Mutating a nanobody against a phage tail assembly protein

The target was a phage tail assembly protein from unclassified Opitutaceae, possibly a single domain of it.

Target sequence: MTTIKLKHPFKKADGTECSEVTIRRPLVRDLRIMHNSGGTDFDKEARLAGNLAELSPEDIDRMDGADFLEVSKAAAGFISPRATT

Starting nanobody, numbered sequentially along the chain: QVQLVESGGGSVQAGGSLRLSCAASGNTREIQTMGWFRQGPGKEREGVASISLAFGYTYYTDSVKGRFTISQDNAKNTIYLQMNSLKPEDTAMYFCAGGELLFSSIRFLGLWDYWGRGTQVTVSS

Here is the predicted structure of the unmutated complex.
Amino acid sequence: MTTIKLKHPFKKADGTECSEVTIRRPLVRDLRIMHNSGGTDFDKEARLAGNLAELSPEDIDRMDGADFLEVSKAAAGFISPRATT
Amino acid sequence: QVQLVESGGGSVQAGGSLRLSCAASGNTREIQTMGWFRQGPGKEREGVASISLAFGYTYYTDSVKGRFTISQDNAKNTIYLQMNSLKPEDTAMYFCAGGELLFSSIRFLGLWDYWGRGTQVTVSS
Repeated sequence: MTTIKLKHPFKKADGTECSEVTIRRPLVRDLRIMHNSGGTDFDKEARLAGNLAELSPEDIDRMDGADFLEVSKAAAGFISPRATT
Repeated sequence: QVQLVESGGGSVQAGGSLRLSCAASGNTREIQTMGWFRQGPGKEREGVASISLAFGYTYYTDSVKGRFTISQDNAKNTIYLQMNSLKPEDTAMYFCAGGELLFSSIRFLGLWDYWGRGTQVTVSS
């Protein structure tokens, strides 16, 4: 798991304050959900980051954009671009 | 620490072909998307093509679809741009770029984290 401290804490949809995001490594089902979610490439990136961070789409929409990009880059970093298979 | 080095530029007559290469070196594990941008004289830099390295998805600006092909060789940390049916309006400095998002869009230059020096492509009538 990786924890990212937000530069701009935000209030989640349930009213709780969020000042850091902990992301888990992706499972195949997380990648399947991302690929099947529809929408733009941004929507797919956000779906993956949200699933790994356990943040709803509403929570993601409330995040500072720069903080969201840092979370998204960290989530992407769990996936090796080189084919190890 | 990441370096992107373009090669393969040059001069060619309209209708001709060129193949550009971009080799990535250094701490390349963070690069998830690579792409090509170009800037003609007096013009703004524009996206040409990109490839998602992990998934192989490719994207092209409309003006090059059917003529240009982006590809990758992950064993060499290299991408290519095969440019066919070249036109004088393709004349530009071509830049390689790398991004840390899974899907860095060629429409938004700010999403690209690493840039090469560029290689000149000149297409004469």

Every structure and effect on binding described here was computed, reflecting a model's judgement of the interface rather than any measurement.

We began with I31T and Q32K in the nanobody's CDR1, a pair predicted to be neutral. Q32 had hydrogen-bonded to the backbone of target A76 and I79 and rested against A76 and P81, whereas lysine kept only the A76 packing. T31 lost isoleucine's faint contact with P81, and nanobody N74 lost its hydrogen bond to that proline's backbone. Why these losses cost so little was unclear, and the starting design remained the baseline.

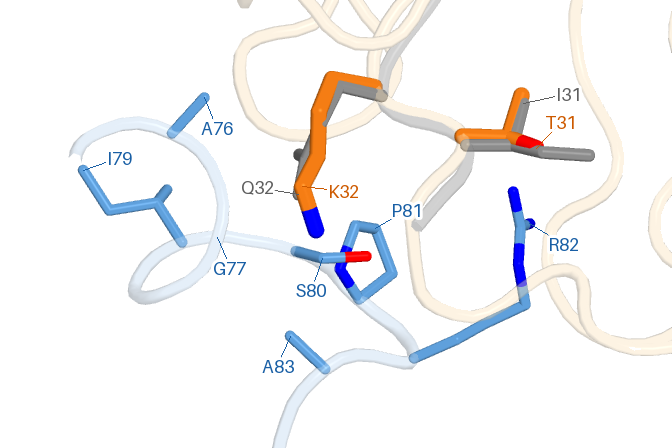
Q32K and I31T near target A76, I79 and P81, with old side chains gray, new ones orange and target residues blue. Here and below, any dashes link polar atoms that lie close in one sampled model; the text follows the consensus of the predictions, so the two can differ.

Pairing Q32K with R29G also left the modelled interaction about the same. Glycine gave up arginine's light touch on target P81, but K32 now bonded to the I79 backbone while packing on A76. Nanobody E100 gained a salt bridge to target K73 and N74 again lost its bond, so gains and losses may have cancelled.

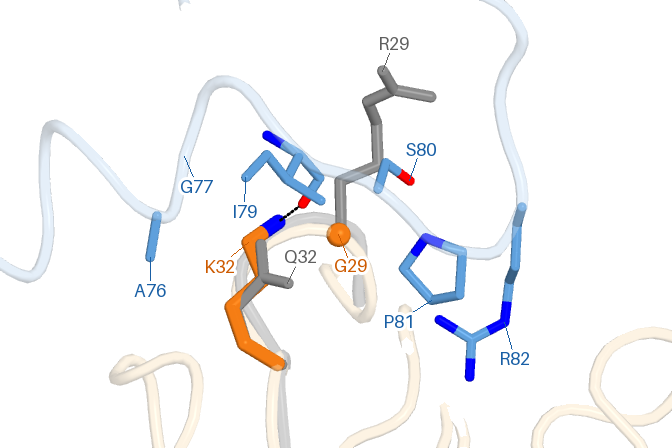
Q32K and R29G near target A76, I79 and P81.

Q32Y, together with Y59R in CDR2, was predicted to be deleterious. The variant could not be placed reliably, so its contacts were unknown. It had replaced both the glutamine bonding to the target's backbone and the tyrosine bonding to target D41, and either could have mattered.

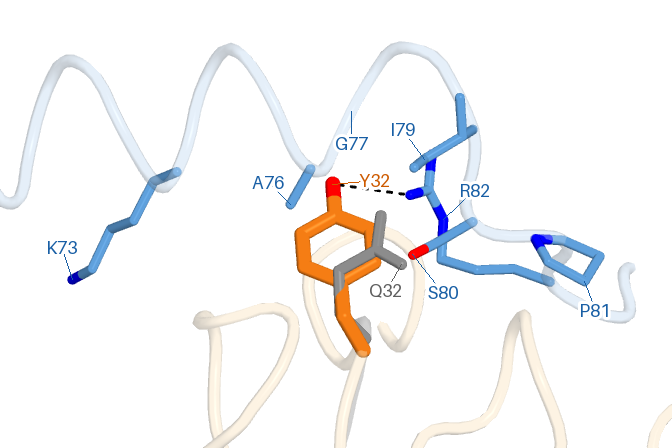
Q32Y near target A76, I79 and P81.

With R29D and Q32K, the modelled interaction got stronger. K32 again packed on target A76 and bonded to the I79 backbone. The E100 salt bridge to target K73 returned, nanobody F55 reached target I79, and N74 kept its bond. Only position 29 distinguished this from the glycine variant, which pointed to aspartate, although it merely grazed P81 as arginine had. A negative charge may suit the neighbourhood of target R82. Both mutations entered the baseline.

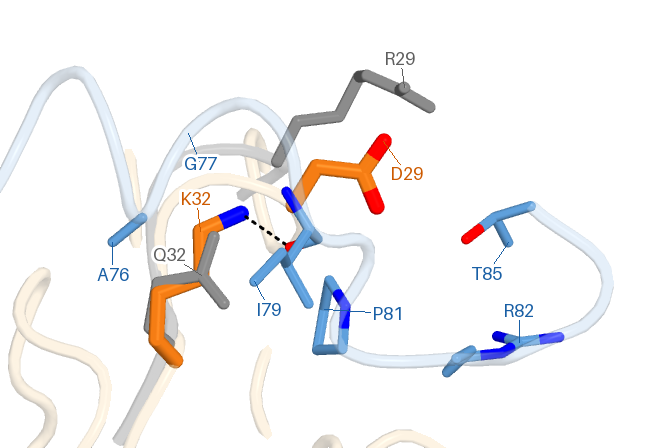
R29D and Q32K near target A76, I79, P81 and R82.

I31T with F103Y in CDR3 was predicted to diminish binding. Position 31 brushed target P81 before and after. Tyrosine preserved phenylalanine's packing on target M34, D41 and K44 and its backbone bond to E45, and even added a hydrogen bond to H35. The contacts did not explain the decline, but an extra bond evidently guaranteed nothing.

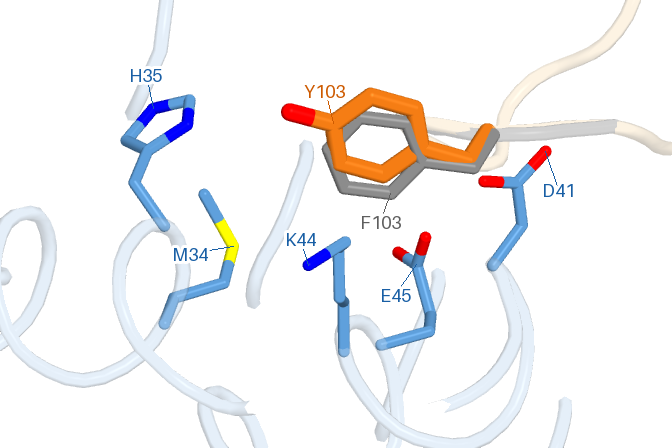
F103Y among target M34, H35, D41, K44 and E45.

The CDR2 mutations A54T and Y57I weakened the modelled interaction. T54 skimmed target I79, S80 and P81 just as alanine had. Isoleucine, with neither ring nor hydroxyl, reduced Y57's packing and hydrogen bond with target H35 to a marginal contact. Nanobody K32 gained packing on P81, but both it and F55 lost their hold on I79, so the damage may have spread beyond the mutated sites.

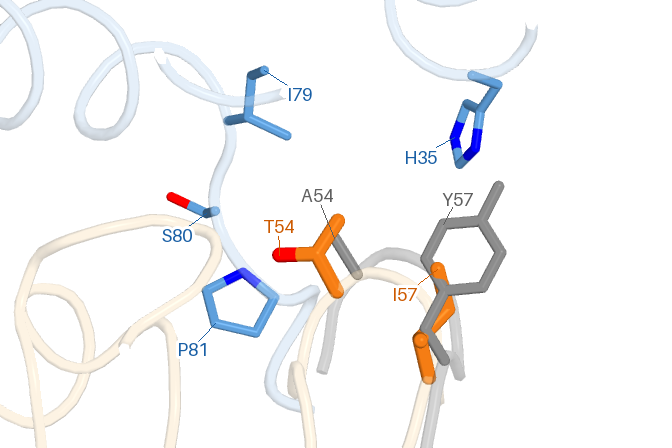
A54T and Y57I near target H35, I79, S80 and P81.

A54W and S105G were predicted to be strongly deleterious, and no dependable complex emerged. A54 had sat beside target I79 to P81, where tryptophan might not fit. S105 had no lasting target contact, though glycine could have loosened CDR3.

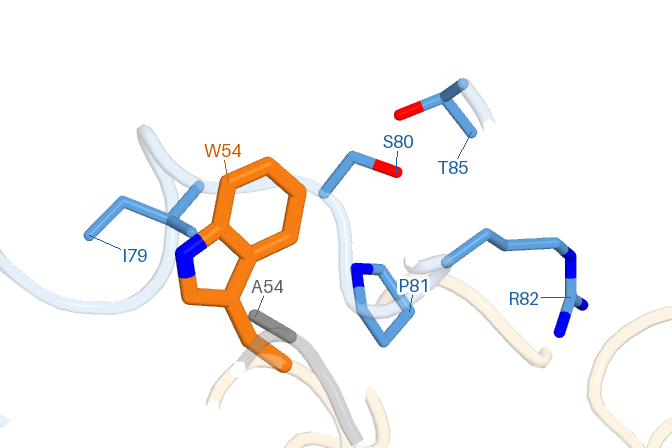
A54W beside target I79, S80 and P81.

Predicted binding also fell sharply with D29S and F55L, leaving the binding mode uncertain. F55 had lain against target M34, H35 and I79, a surface that leucine may cover less well than a flat ring. The charge at position 29, near target P81, had gone as well.

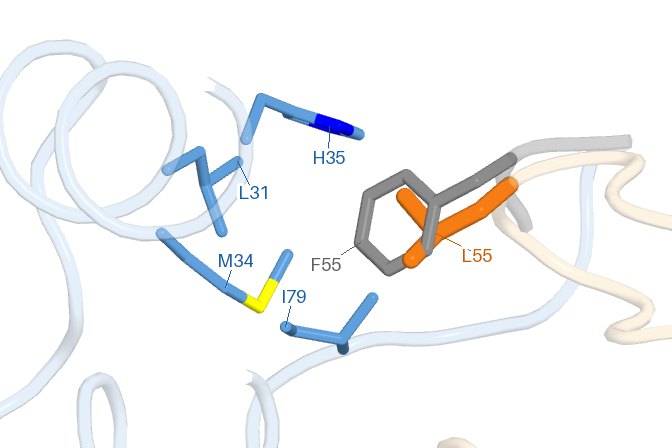
F55L near target M34, H35 and I79.

For F103K with S105Y, the modelled interaction got much weaker, with no trustworthy arrangement to inspect. Lysine plausibly made a poor substitute for the ring that had rested on target M34, D41 and K44, bringing a positive charge toward K44. The bulk added at position 105, previously without steady contact, could also have interfered.

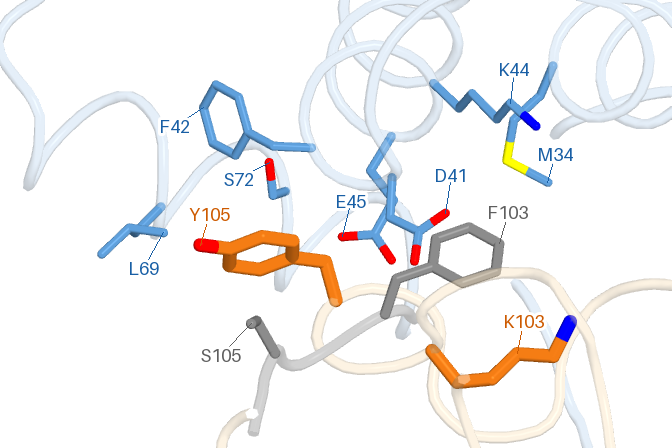
F103K and S105Y near target M34, D41, K44 and E45.

D29S and I31N were predicted to diminish binding. Both positions still just reached target P81, and asparagine also brushed R82. Such small differences explained little, although the result fitted a preference for aspartate at 29.

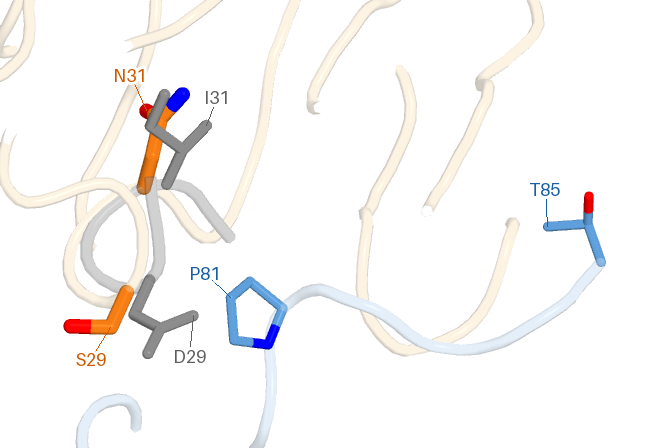
D29S and I31N near target P81 and T85.

Combining I31T with Y59R was predicted to be beneficial. Arginine exchanged tyrosine's hydrogen bond and packing with target D41 for a salt bridge, a natural match for an acidic side chain. T31 stayed at the edge of target P81, while nanobody K32 gained packing there. The salt bridge was an attractive explanation, but neither mutation was tested alone, and both had appeared in unfavorable pairs. They were carried forward together.

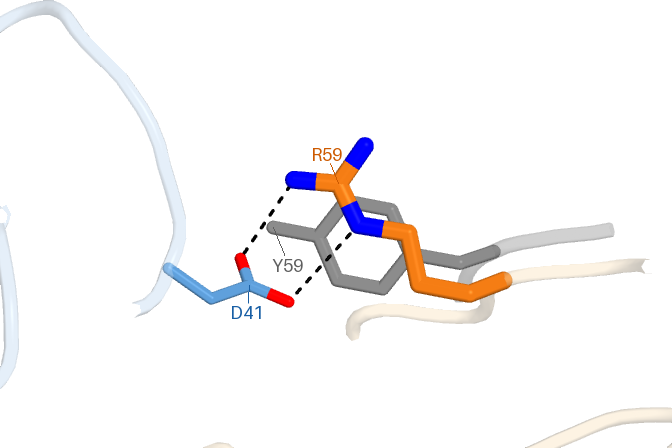
Y59R beside target D41.

T28V in CDR1 and F108N in CDR3 were predicted to boost binding. Valine kept threonine's hydrogen bond to target R82, which used the nanobody's backbone, and position 108 had no steady contact in either form. The gains came from other nanobody residues: D29 settled against target P81, and T31 formed a hydrogen bond to R82. That suggested an indirect adjustment of CDR1, attributable to either mutation or both. This variant became the baseline.

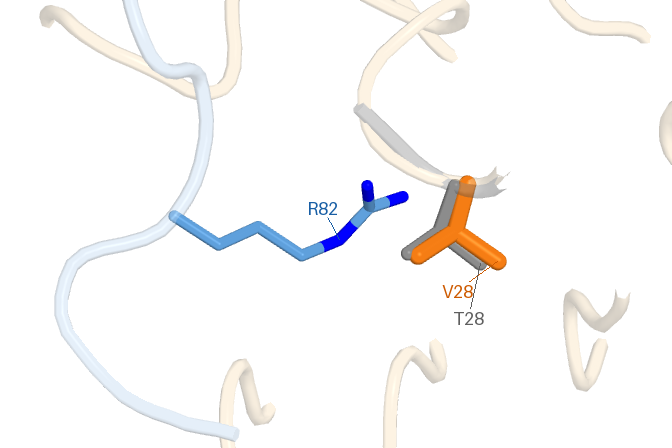
T28V beside target R82.

F103Y with S104A made the modelled interaction far weaker. Tyrosine again bonded to target H35 and kept the backbone bond to E45, but no longer packed on E45. Position 104 stayed out of regular contact. These changes hardly accounted for so large a drop, though both variants carrying Y103 had now fared badly.

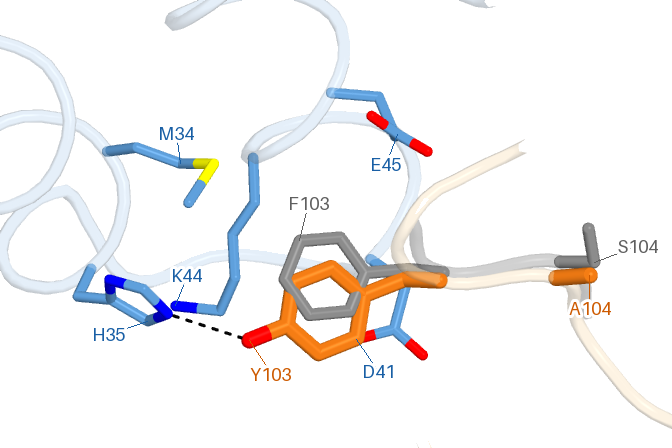
F103Y and S104A near target M34, H35, D41, K44 and E45.

F55Q and L101Y were predicted to be highly deleterious, and the nanobody found no convincing position. Glutamine replaced the ring lying on target M34 and H35 with a polar group. Tyrosine may also have been too large for the space that L101 had filled among target E45, L69, S72 and K73.

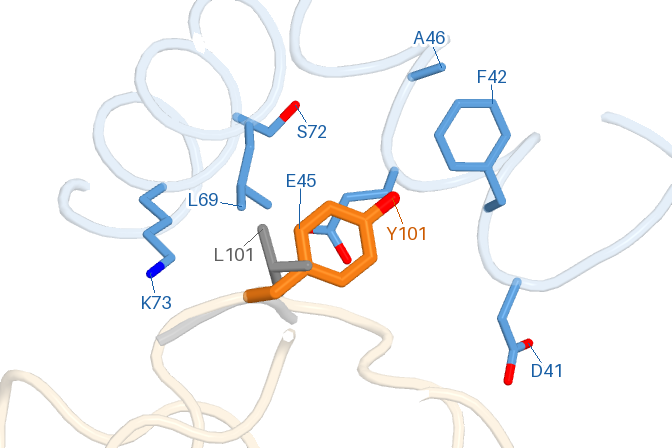
L101Y near target E45, L69, S72 and K73, with the variant overlaid on the earlier design's pose.

With D29G and T31I, the modelled interaction got weaker. Glycine lost aspartate's packing on target P81, and isoleucine, lacking a hydroxyl, traded the hydrogen bond to R82 for a glancing contact with P81. A main-chain hydrogen bond between nanobody A54 and P81 also disappeared. The likely cause was a looser grip on this target loop.

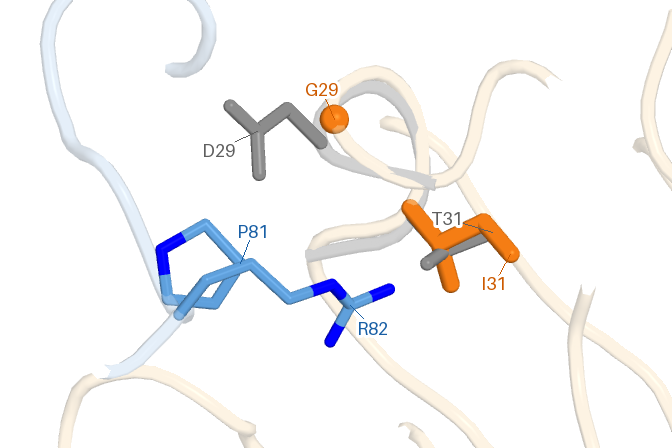
D29G and T31I near target P81 and R82.

Y57L and L101K were predicted to diminish binding greatly, and gave no reliable structure. Leucine could not supply tyrosine's hydrogen bond to target H35. Lysine, meanwhile, introduced charge where L101 had packed against target L69 and K73, a setting that probably favors a hydrophobic side chain.

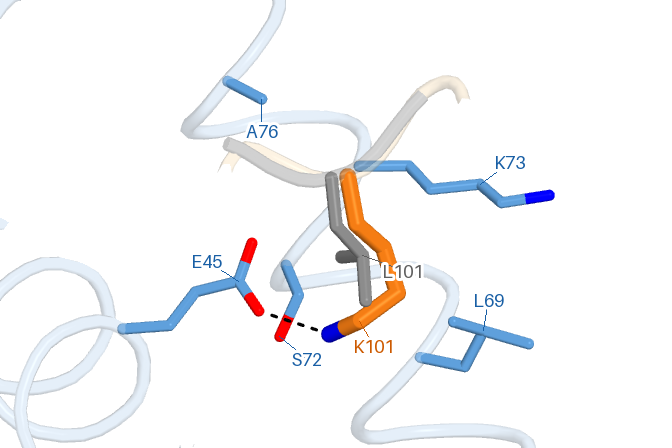
L101K among target E45, L69, S72 and K73.

D29F and D113F brought a large predicted loss, with the complex too uncertain to interpret. D29 had packed on target P81, and D113 in CDR3 had formed a salt bridge with target K73. Phenylalanine could not reproduce that charge pairing and added considerable bulk at both sites.

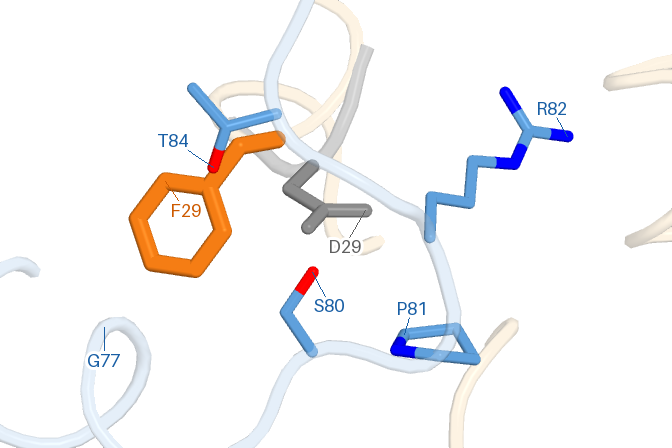
D29F near target S80, P81 and R82.

The modelled interaction was much weaker with L101P and D113H, again without a credible placement. Proline removed the leucine side chain that had reached target L69 and may have distorted CDR3. Histidine removed the negative charge that had paired with target K73.

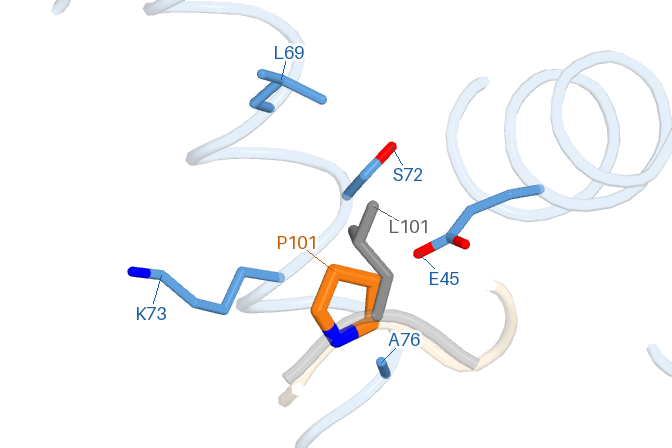
L101P near target E45, L69, S72 and K73.

E100R and F103D were predicted to be severely deleterious. No well-defined complex resulted, but the chemistry suggested repulsion at both sites. Arginine replaced a glutamate that had packed and salt-bridged with target K73, while aspartate replaced a ring lying against target M34 and the acidic D41 and E45.

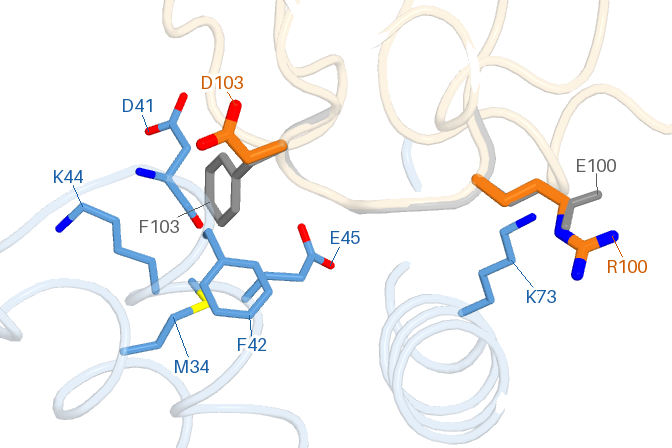
E100R and F103D near target D41, E45 and K73, with the variant overlaid on the earlier design's pose.

The best design overall carried T28V, R29D, I31T, Q32K, Y59R and F108N. Its predicted binding was far stronger than that of the start, although confidence in its interface was only moderate.

Final sequence: QVQLVESGGGSVQAGGSLRLSCAASGNVDETKTMGWFRQGPGKEREGVASISLAFGYTRYTDSVKGRFTISQDNAKNTIYLQMNSLKPEDTAMYFCAGGELLFSSIRNLGLWDYWGRGTQVTVSS

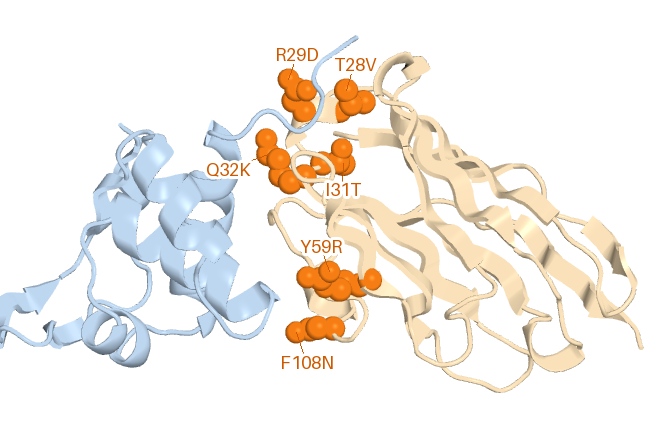
The whole final complex, with the target pale blue, the nanobody pale orange and the side chains that differ from the start as orange spheres.

Because mutations came in pairs, the preference at any single position remained an inference. On the target's helices, the predictions favored hydrophobic packing flanked by complementary charges. Nanobody F103 covered target M34, D41, K44 and E45, L101 lay against L69, S72 and K73, and L102, which was never varied, bridged E45, A76 and I79. Aromatic F55 and Y57 addressed target M34 and H35. Acidic E100 and D113 paired with target K73, and basic R59 with target D41.

Around the target's loop from I79 to R82, the predictions favored lysine at nanobody position 32 to reach the backbone, aspartate at 29, threonine at 31 to bond with R82, and a small alanine at 54. They disfavored variants that added bulk at 54, removed the rings at 55 or 57, replaced L101 or F103, even with tyrosine, or took away the negative charges facing target K73.